Design review of a minibinder against the flavin reductase RutF

The binder covers a largely helical face of RutF, a DIM6/NTAB-family NADH-FMN oxidoreductase from Micromonospora. This face mixes aliphatic and aromatic side chains with polar and charged ones, and is bordered by a loop near the end of the chain. The 85-residue binder lays two helices across it. All structures and binding outcomes here come from prediction, and none has been measured.

Target sequence: MNEPPPAPASHQPLRPLWVCRIDAYPWPCADARLHLTAEFRGRTLALTLFLATHYVEALGDLHTIDPELGAPPDSRVLYERFLGWVPVRRHE

Starting binder: MKKLSKLEKELLLELLEKIIKGLKDLPPKREEVVLEAVRDIIKKLQGISVEDIKEIIEEYKKKNPEEAKKFSKILEKIVKFIEKQ

Structure prediction before any mutation:
């Protein structure tokens, strides 16, 4: 029997630019979103809190980058990137 | 009625820690950027009560007493944002 396979690579952010370490798209990339949705299935508040922490970290990182590399993104644009794709808990 | 799980409380405390760290690390005039982000986050977090936030703030104060004194007015603003929901 072969050794167990290595743990799958994860789509984690590479700070301070917050691109995906695997596909170089802005994090959370499409694959990161799929993996997070599966991981947090049924726990939308936990997912939102997890992503909110990353949003605050990205806000800090991207607002300290050299302005000659580009203006920092507007906080609302960054909010939509990190949190806009997460559903708000609906009523029951 | 609806109580936060242990995981949710841990994540909320971590979020609060990162909010305060953001305020420490950014230039002083950037406080409004962090507070605007906090307002938007709170709108997304439907169902978190004032009592839940106060509990987490007390836990934060236990872990970070000097930061809690330094940023006490910001912690009060966070409670007020929740109260306005």
């Amino acid at each position: 029997m072969n050794e167990p396979p290595p743990a799958p690579a994860s789509h984690q952010p590479l700070r301070p630019l917050w691109v995906c370490r695997i596909d170089a798209y802005p994090w959370p990339c499409a694959d990161a979103r799929l993996h997070l949705t599966a991981e947090f299935r049924g726990r939308t508040l936990a997912l939102t809190l997890f992503l909110a922490t990353h949003y605050v970290e990205a806000l800090g990182d991207l607002h300290t980058i050299d302005p000659e590399l580009g203006a920092p993104p507007d906080s609302r644009v960054l909010y939509e990137r990190f949190l806009g794709w997460v559903p708000v808990r609906r009523h029951e | 009625m609806k109580k936060l799980s242990k995981l949710e409380k841990e994540l909320l405390l971590e979020l609060l820690e990162k909010i305060i760290k953001g305020l420490k690390d950014l230039p002083p005039k950037r406080e409004e950027v962090v507070l605007e982000a906090v307002r938007d986050i709170i709108k997304k977090l439907q169902g978190i009560s004032v009592e839940d936030i106060k509990e987490i703030i007390e836990e934060y104060k236990k872990k970070n007493p000097e930061e809690a004194k330094k940023f006490s007015k910001i912690l009060e603003k966070i409670v007020k944002f929740i109260e306005k929901q």

The binder's first helix runs along target L45, A46, L49, A52, T53, V56 and E57. Its second helix meets target H63, L59, Y55, S75, R76 and Y79, and reaches the loop at V86 and V88. Each candidate is made from, and compared with, the incumbent, meaning the best design so far. Replacements always refer to binder residues.

Candidate 1. Our model suggests that L15→N greatly hinders recognition of the target. The binder's leucine rests against target A52, whereas the asparagine variant cannot be placed on the target with confidence. The amide may fit this spot poorly, but without a reliable complex the contacts cannot say why. The starting design remains the incumbent.

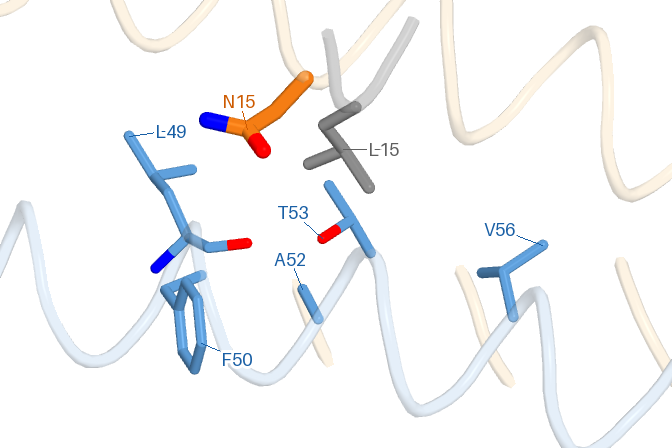
L15→N beside target L49, A52, T53 and V56, with the old side chain in gray, the new one in orange and target residues in blue. The close-ups each come from a single predicted structure, whose polar contacts are dashed; the discussion ignores those that don't recur across predictions.

Candidate 2. In silico, L11→W + L26→Q should lower affinity for the target. The tryptophan keeps the leucine's contacts with target A46 and L49 and also reaches F40. At binder position 26, a leucine lying against target G60 becomes a glutamine that only grazes G60 and T64. Either the added bulk or the looser contact could be responsible, and both replacements are dropped.

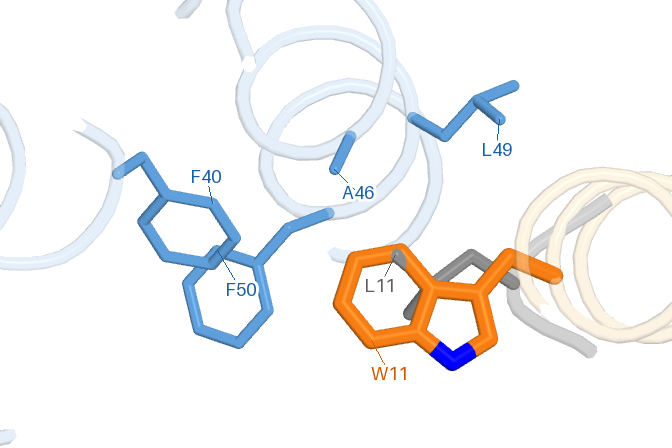
L11→W with target F40, A46, L49 and F50.

Candidate 3. When G22→V is introduced into the incumbent, predicted binding improves. Glycine makes no steady contact from this first-helix position, while valine reaches target V56 and G60. Target G60 has no side chain, so the valine plausibly fills a space left open between the helices. Binder L15 and K18 gain contacts with target T53 and V56, respectively, while binder E14, L26 and E36 lose theirs with target T53, G60 and S75. This design becomes the incumbent.

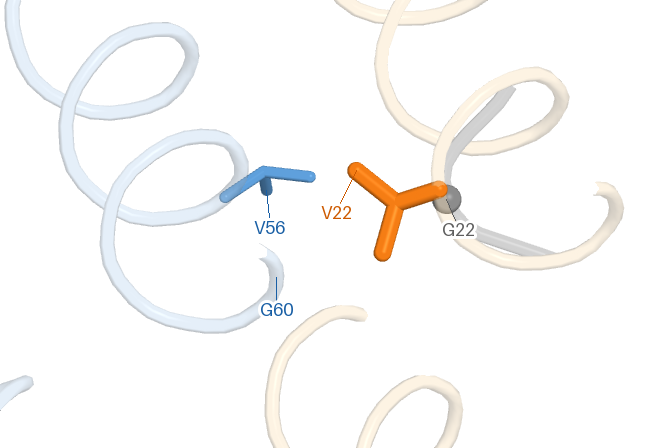
G22→V with target V56 and G60.

Candidate 4. For I41→V + L45→T, the predicted call is worse. The valine still touches target A52 and Y55, as the isoleucine does. The threonine gives up the leucine's contacts with target T48 and L49 and touches only the target's own L45. Both replacements remove nonpolar surface, which probably loosens the fit, though their shares cannot be separated. Neither is kept.

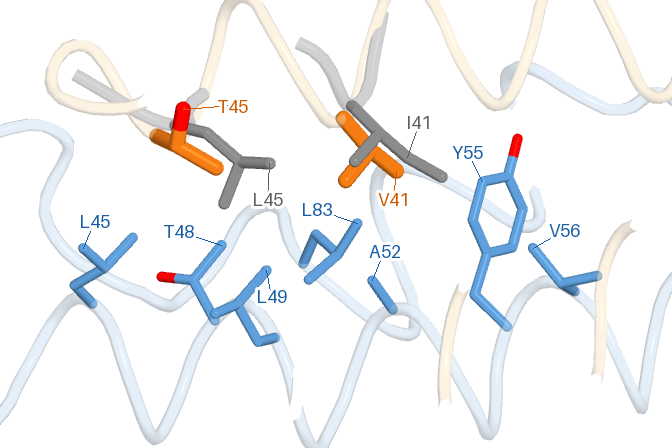
I41→V + L45→T with target L45, T48, L49, A52 and Y55.

Candidate 5. When K18→S + V22→L is introduced, modelled binding is left essentially unchanged. The serine loses the lysine's salt bridge to target E57 and only brushes T53 and V56. The leucine keeps target V56 and exchanges G60 for L59. The salt bridge may be dispensable, or the larger residue at binder position 22 may compensate for it. The incumbent stands.

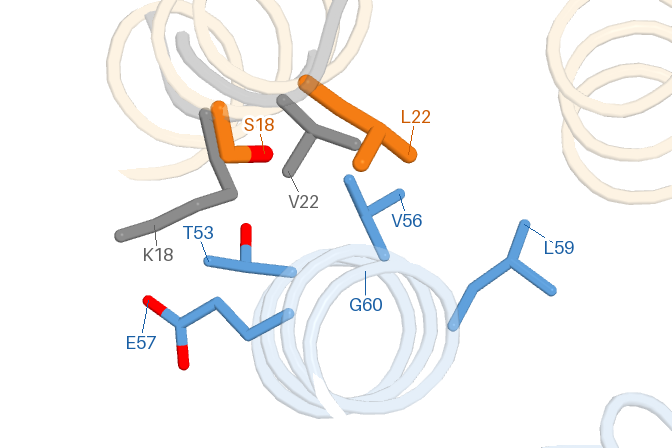
K18→S + V22→L with target T53, V56, E57, L59 and G60.

Candidate 6. Our model suggests that K2→I has no real effect on recognition of the target. Binder K2 lies near the like charge of target R89 in the starting design, but it has no steady contact in the incumbent, and neither does the isoleucine. There seems to be little repulsion to relieve, and the lysine stays.

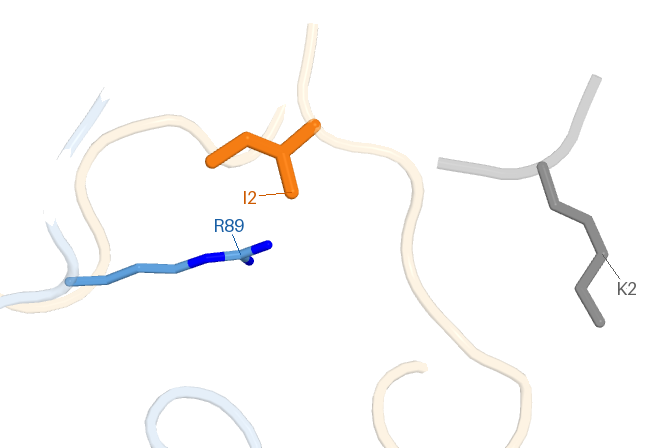
K2→I near target R89, with the old binder laid onto the new pose.

Candidate 7. In silico, I19→V + V33→L should leave affinity about where it is. Binder position 19 still meets target V56, and position 33 still meets L59 and H63, although binder R30 loses its hydrogen bond to target H63. These sites appear to tolerate modest exchanges among aliphatic side chains. The pair is not carried forward.

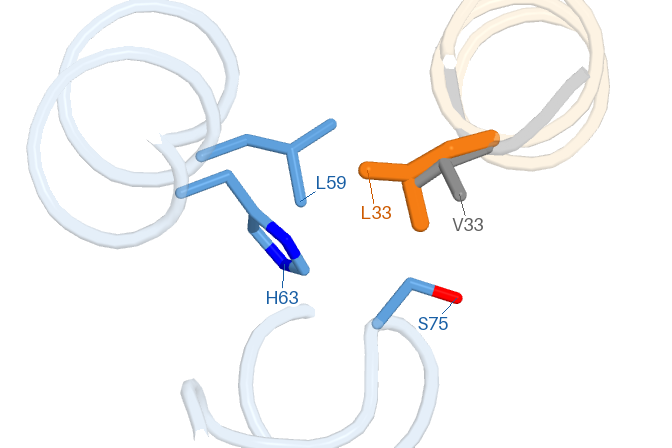
V33→L with target L59, H63 and S75.

Candidate 8. When L26→K is introduced, predicted binding holds steady. In the incumbent, this loop leucine leans on target H63. The lysine instead touches target G60 and forms a salt bridge with D61, but also comes close to the positive charge of R15. Attraction and repulsion may roughly cancel, and the leucine is retained.

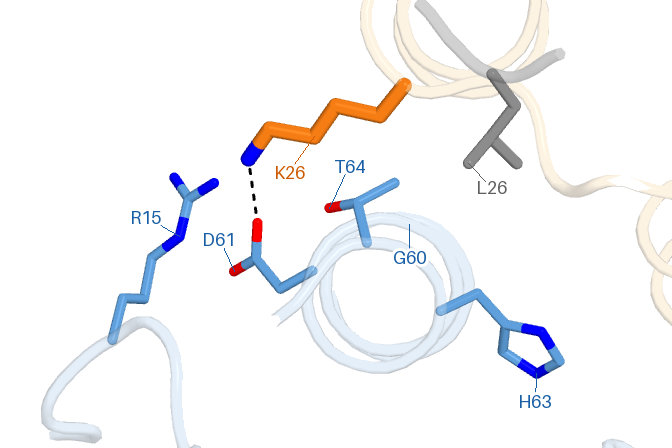
L26→K with target R15, G60, D61 and H63.

Candidate 9. For K44→R, the computed call is no difference. Both side chains touch target T48 and hydrogen-bond to the backbone of L83 and V86. Arginine trades nonpolar contact with target V86 for Y79 and L83 and adds a hydrogen bond to Y79, while binder L45 loses touch with target T48. The rearrangement brings no evident net gain, so the lysine stays.

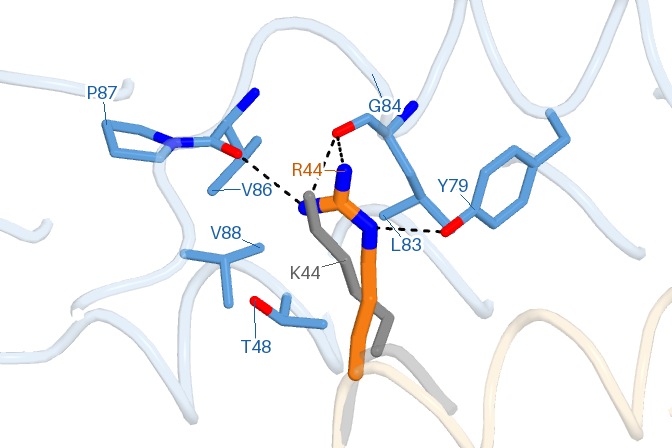
K44→R with target T48, Y79, L83 and V86.

Candidate 10. With K18→R, predicted binding is essentially unchanged. Arginine reproduces the lysine's contacts with target T53, V56 and E57, including the salt bridge. Either long, positively charged side chain appears to serve, and the incumbent stands.

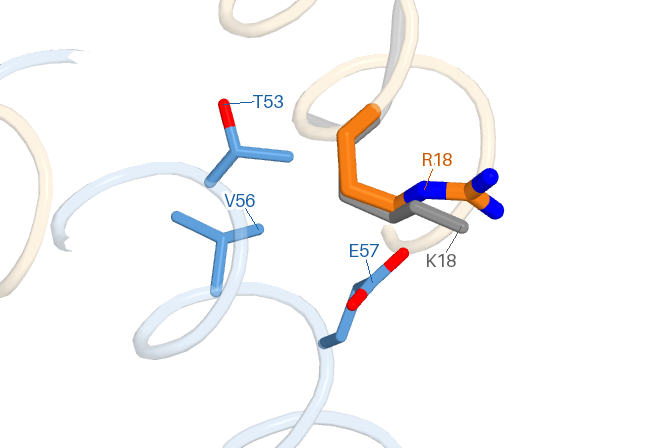
K18→R with target T53, V56 and E57.

Candidate 11. Our model suggests that L15→E hinders recognition of the target. The leucine lies against target A52 and T53. Glutamate keeps the A52 contact and hydrogen-bonds to both the side chain and the backbone of T53. Those bonds probably do not repay the cost of taking a charged group out of water and placing it between helices. The replacement is dropped.

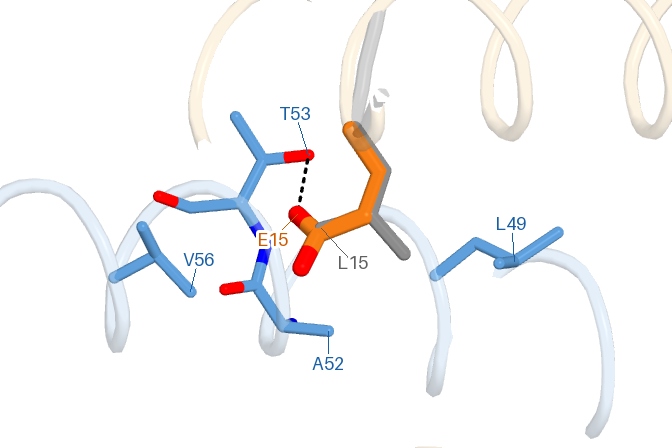
L15→E with target L49, A52, T53 and V56.

Candidate 12. In silico, V33→M + A37→F should reduce affinity. Methionine adds target S75 to the valine's contacts with L59 and H63. Phenylalanine spreads over target A52, Y55, V56 and Y79, where alanine touches only Y55. Neighboring contacts shift too, with binder I41 moving from target Y55 to L83 and binder L26 losing target H63. The ring may crowd the interface, although the methionine cannot be ruled out. Neither is kept.

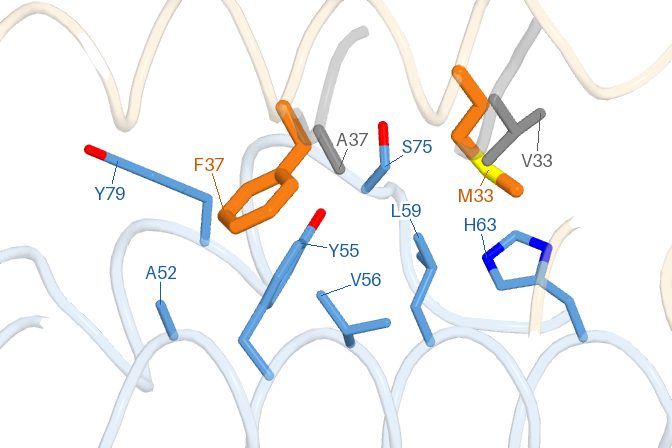
V33→M + A37→F with target A52, Y55, V56, L59, H63, S75 and Y79.

Candidate 13. When M1→S + D40→L is introduced, predicted binding improves. Binder position 1 has no steady contact with either residue. At position 40, the incumbent's aspartate touches only target Y79, whereas leucine lies against S75, R76 and Y79. Binder E36 also gains contact with target S75, and binder V33 gains a backbone hydrogen bond to it. Leucine suits a tyrosine ring and the aliphatic stem of an arginine, making it the likelier cause, though it is not tested alone. Both replacements pass into the new incumbent.

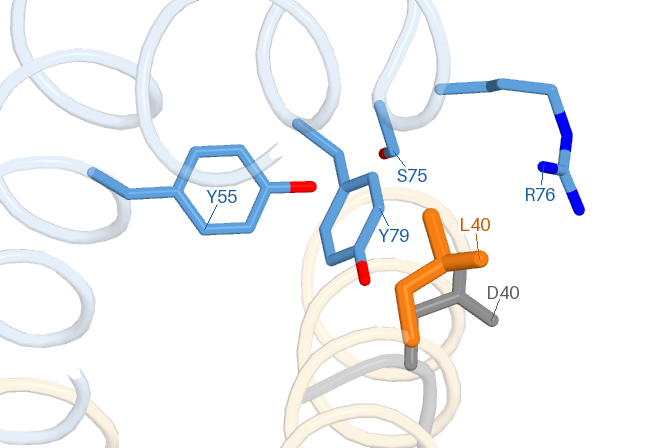
D40→L with target Y55, S75, R76 and Y79.

Candidate 14. For V22→A + A37→L, the predicted call is far worse. Alanine at binder position 22 loses target G60 and scarcely reaches V56. Leucine at position 37 extends beyond target Y55 to V56 and L59. Binder V33 and E36 lose their links to target S75, although E36 gains a salt bridge with target R76. Hollowing out one site while enlarging another may unsettle how both helices sit. The incumbent stands.

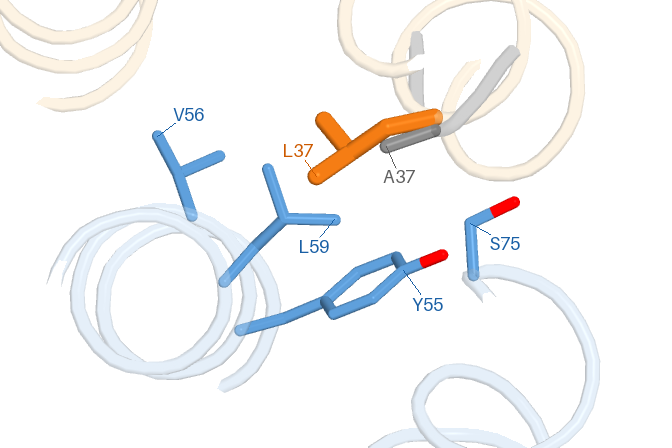
A37→L with target Y55, V56, L59 and S75.

Candidate 15. When S1→M + L40→E is introduced, modelled binding is weakened. Binder position 1 again makes no steady contact. Glutamate keeps target Y79 and forms a salt bridge with R76, but the links to target S75 from binder positions 33, 36 and 40 disappear. With methionine restored, this pair does not isolate position 40 either. Still, the contacts suggest that the patch prefers nonpolar cover to charge pairing, and binder S1 and L40 stay.

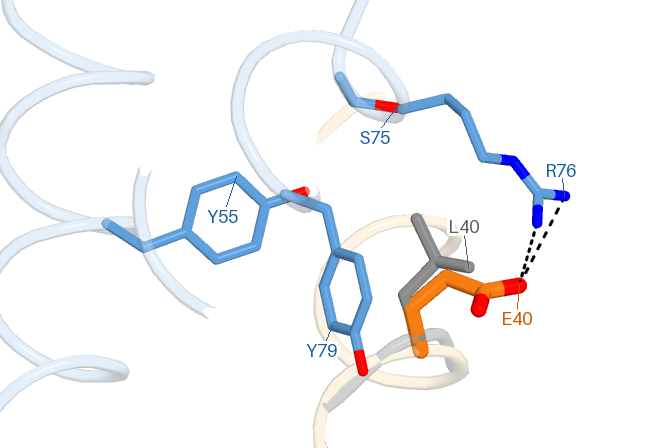
L40→E with target Y55, S75, R76 and Y79.

Candidate 16. Our model suggests that L15→S + K18→T makes little difference to recognition. Serine replaces the leucine's nonpolar contacts with hydrogen bonds to target T53 and the backbone of L49. Threonine still touches target T53, V56 and E57 but forms no salt bridge, and binder E14 regains target T53. Binder position 15 therefore need not be hydrophobic, at least in this pairing. A small hydroxyl may find partners where asparagine and glutamate fit poorly. The incumbent is retained.

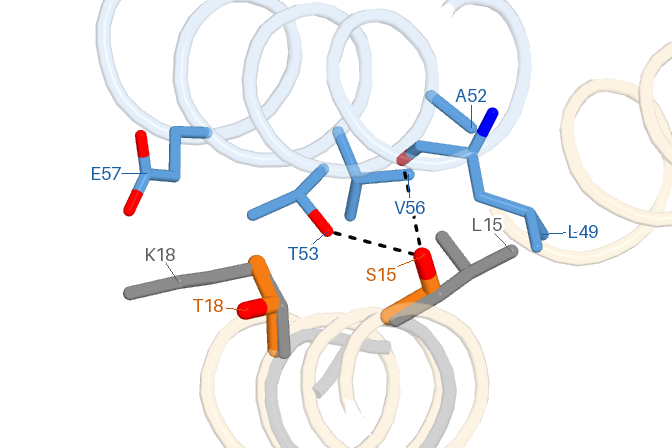
L15→S + K18→T with target L49, A52, T53, V56 and E57.

Candidate 17. In silico, R30→H + K44→E should not appreciably alter affinity. Histidine rests against target H63 in place of the arginine's hydrogen bond. Glutamate gives up the lysine's hold on target L83, V86 and V88, but touches T48, hydrogen-bonds to Y79 and makes a backbone hydrogen bond with R89. Binder V22 and L45 lose some contact. The new bonds may offset these losses, so a positive charge at binder position 44 does not look essential. Neither replacement is adopted.

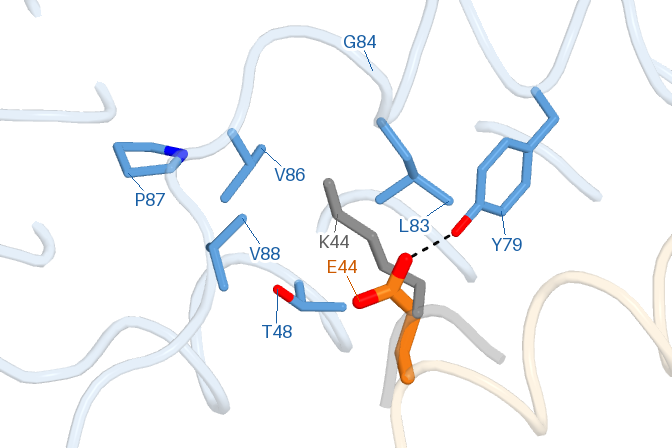
K44→E with target T48, Y79, L83, V86 and V88.

Candidate 18. When I41→W + K44→W is introduced, predicted binding declines sharply. At binder position 41, tryptophan keeps target A52 but exchanges Y55 for L49. At position 44 it touches only target Y79, losing the lysine's contacts and hydrogen bonds along the loop. Farther away, binder V22 loses target G60, and binder V33 loses target L59 and S75. The bulky rings probably disturb the seating of the second helix, though neither can be blamed alone. Both are dropped.

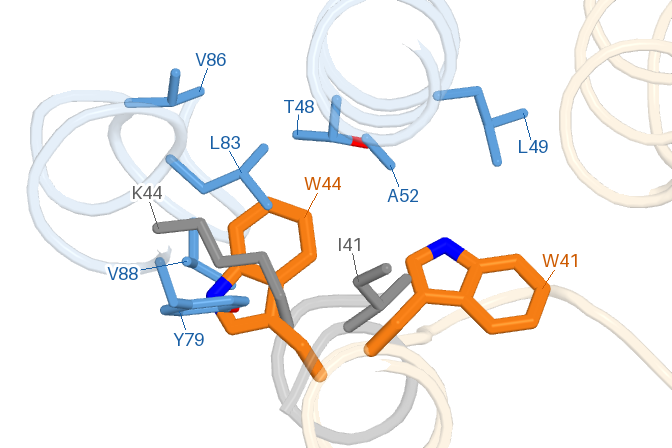
I41→W + K44→W with target T48, L49, A52, Y79, L83, V86 and V88.

The best design is candidate 13, which carries M1→S + G22→V + D40→L. It is predicted to bind better than the starting design, and its interface is modelled with confidence.

Final binder: SKKLSKLEKELLLELLEKIIKVLKDLPPKREEVVLEAVRLIIKKLQGISVEDIKEIIEEYKKKNPEEAKKFSKILEKIVKFIEKQ

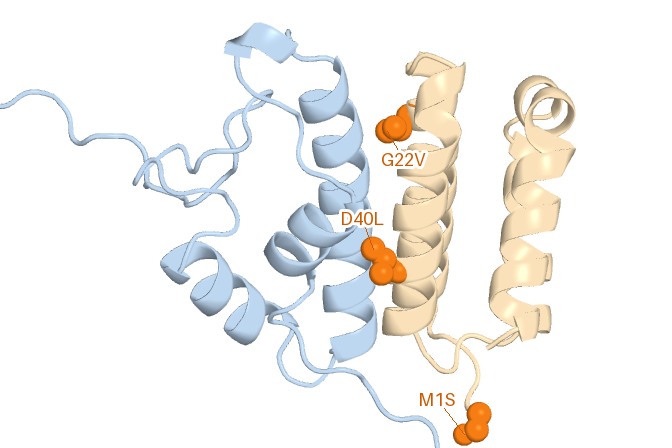
The final complex, with the target in pale blue, the binder in pale orange and the side chains that differ from the start as orange spheres.

The predictions favor medium-sized aliphatic side chains that fill open space on this target. The clearest case is valine at binder position 22, facing target V56 and G60, where leucine is also tolerated alongside K18→S. Leucine at binder position 40, over target S75, R76 and Y79, is favored over either acidic residue, though that evidence comes from paired replacements. The surrounding nonpolar interface is carried by binder L11, L12, L15, I19, V33, A37, I41 and L45. At binder position 15, the predictions favor keeping leucine, tolerate serine alongside K18→T, and disfavor asparagine and glutamate.

The predictions allow more freedom at binder positions 18, 26, 30 and 44, where changes of charge can be tolerated and added polar bonds bring no clear gain. On the evidence of paired replacements, they argue against enlarging binder A37, trimming V22 to alanine, shrinking I41 and L45 together, or placing tryptophan at both 41 and 44. In these models, a close fit matters more than the amount of surface a side chain can reach.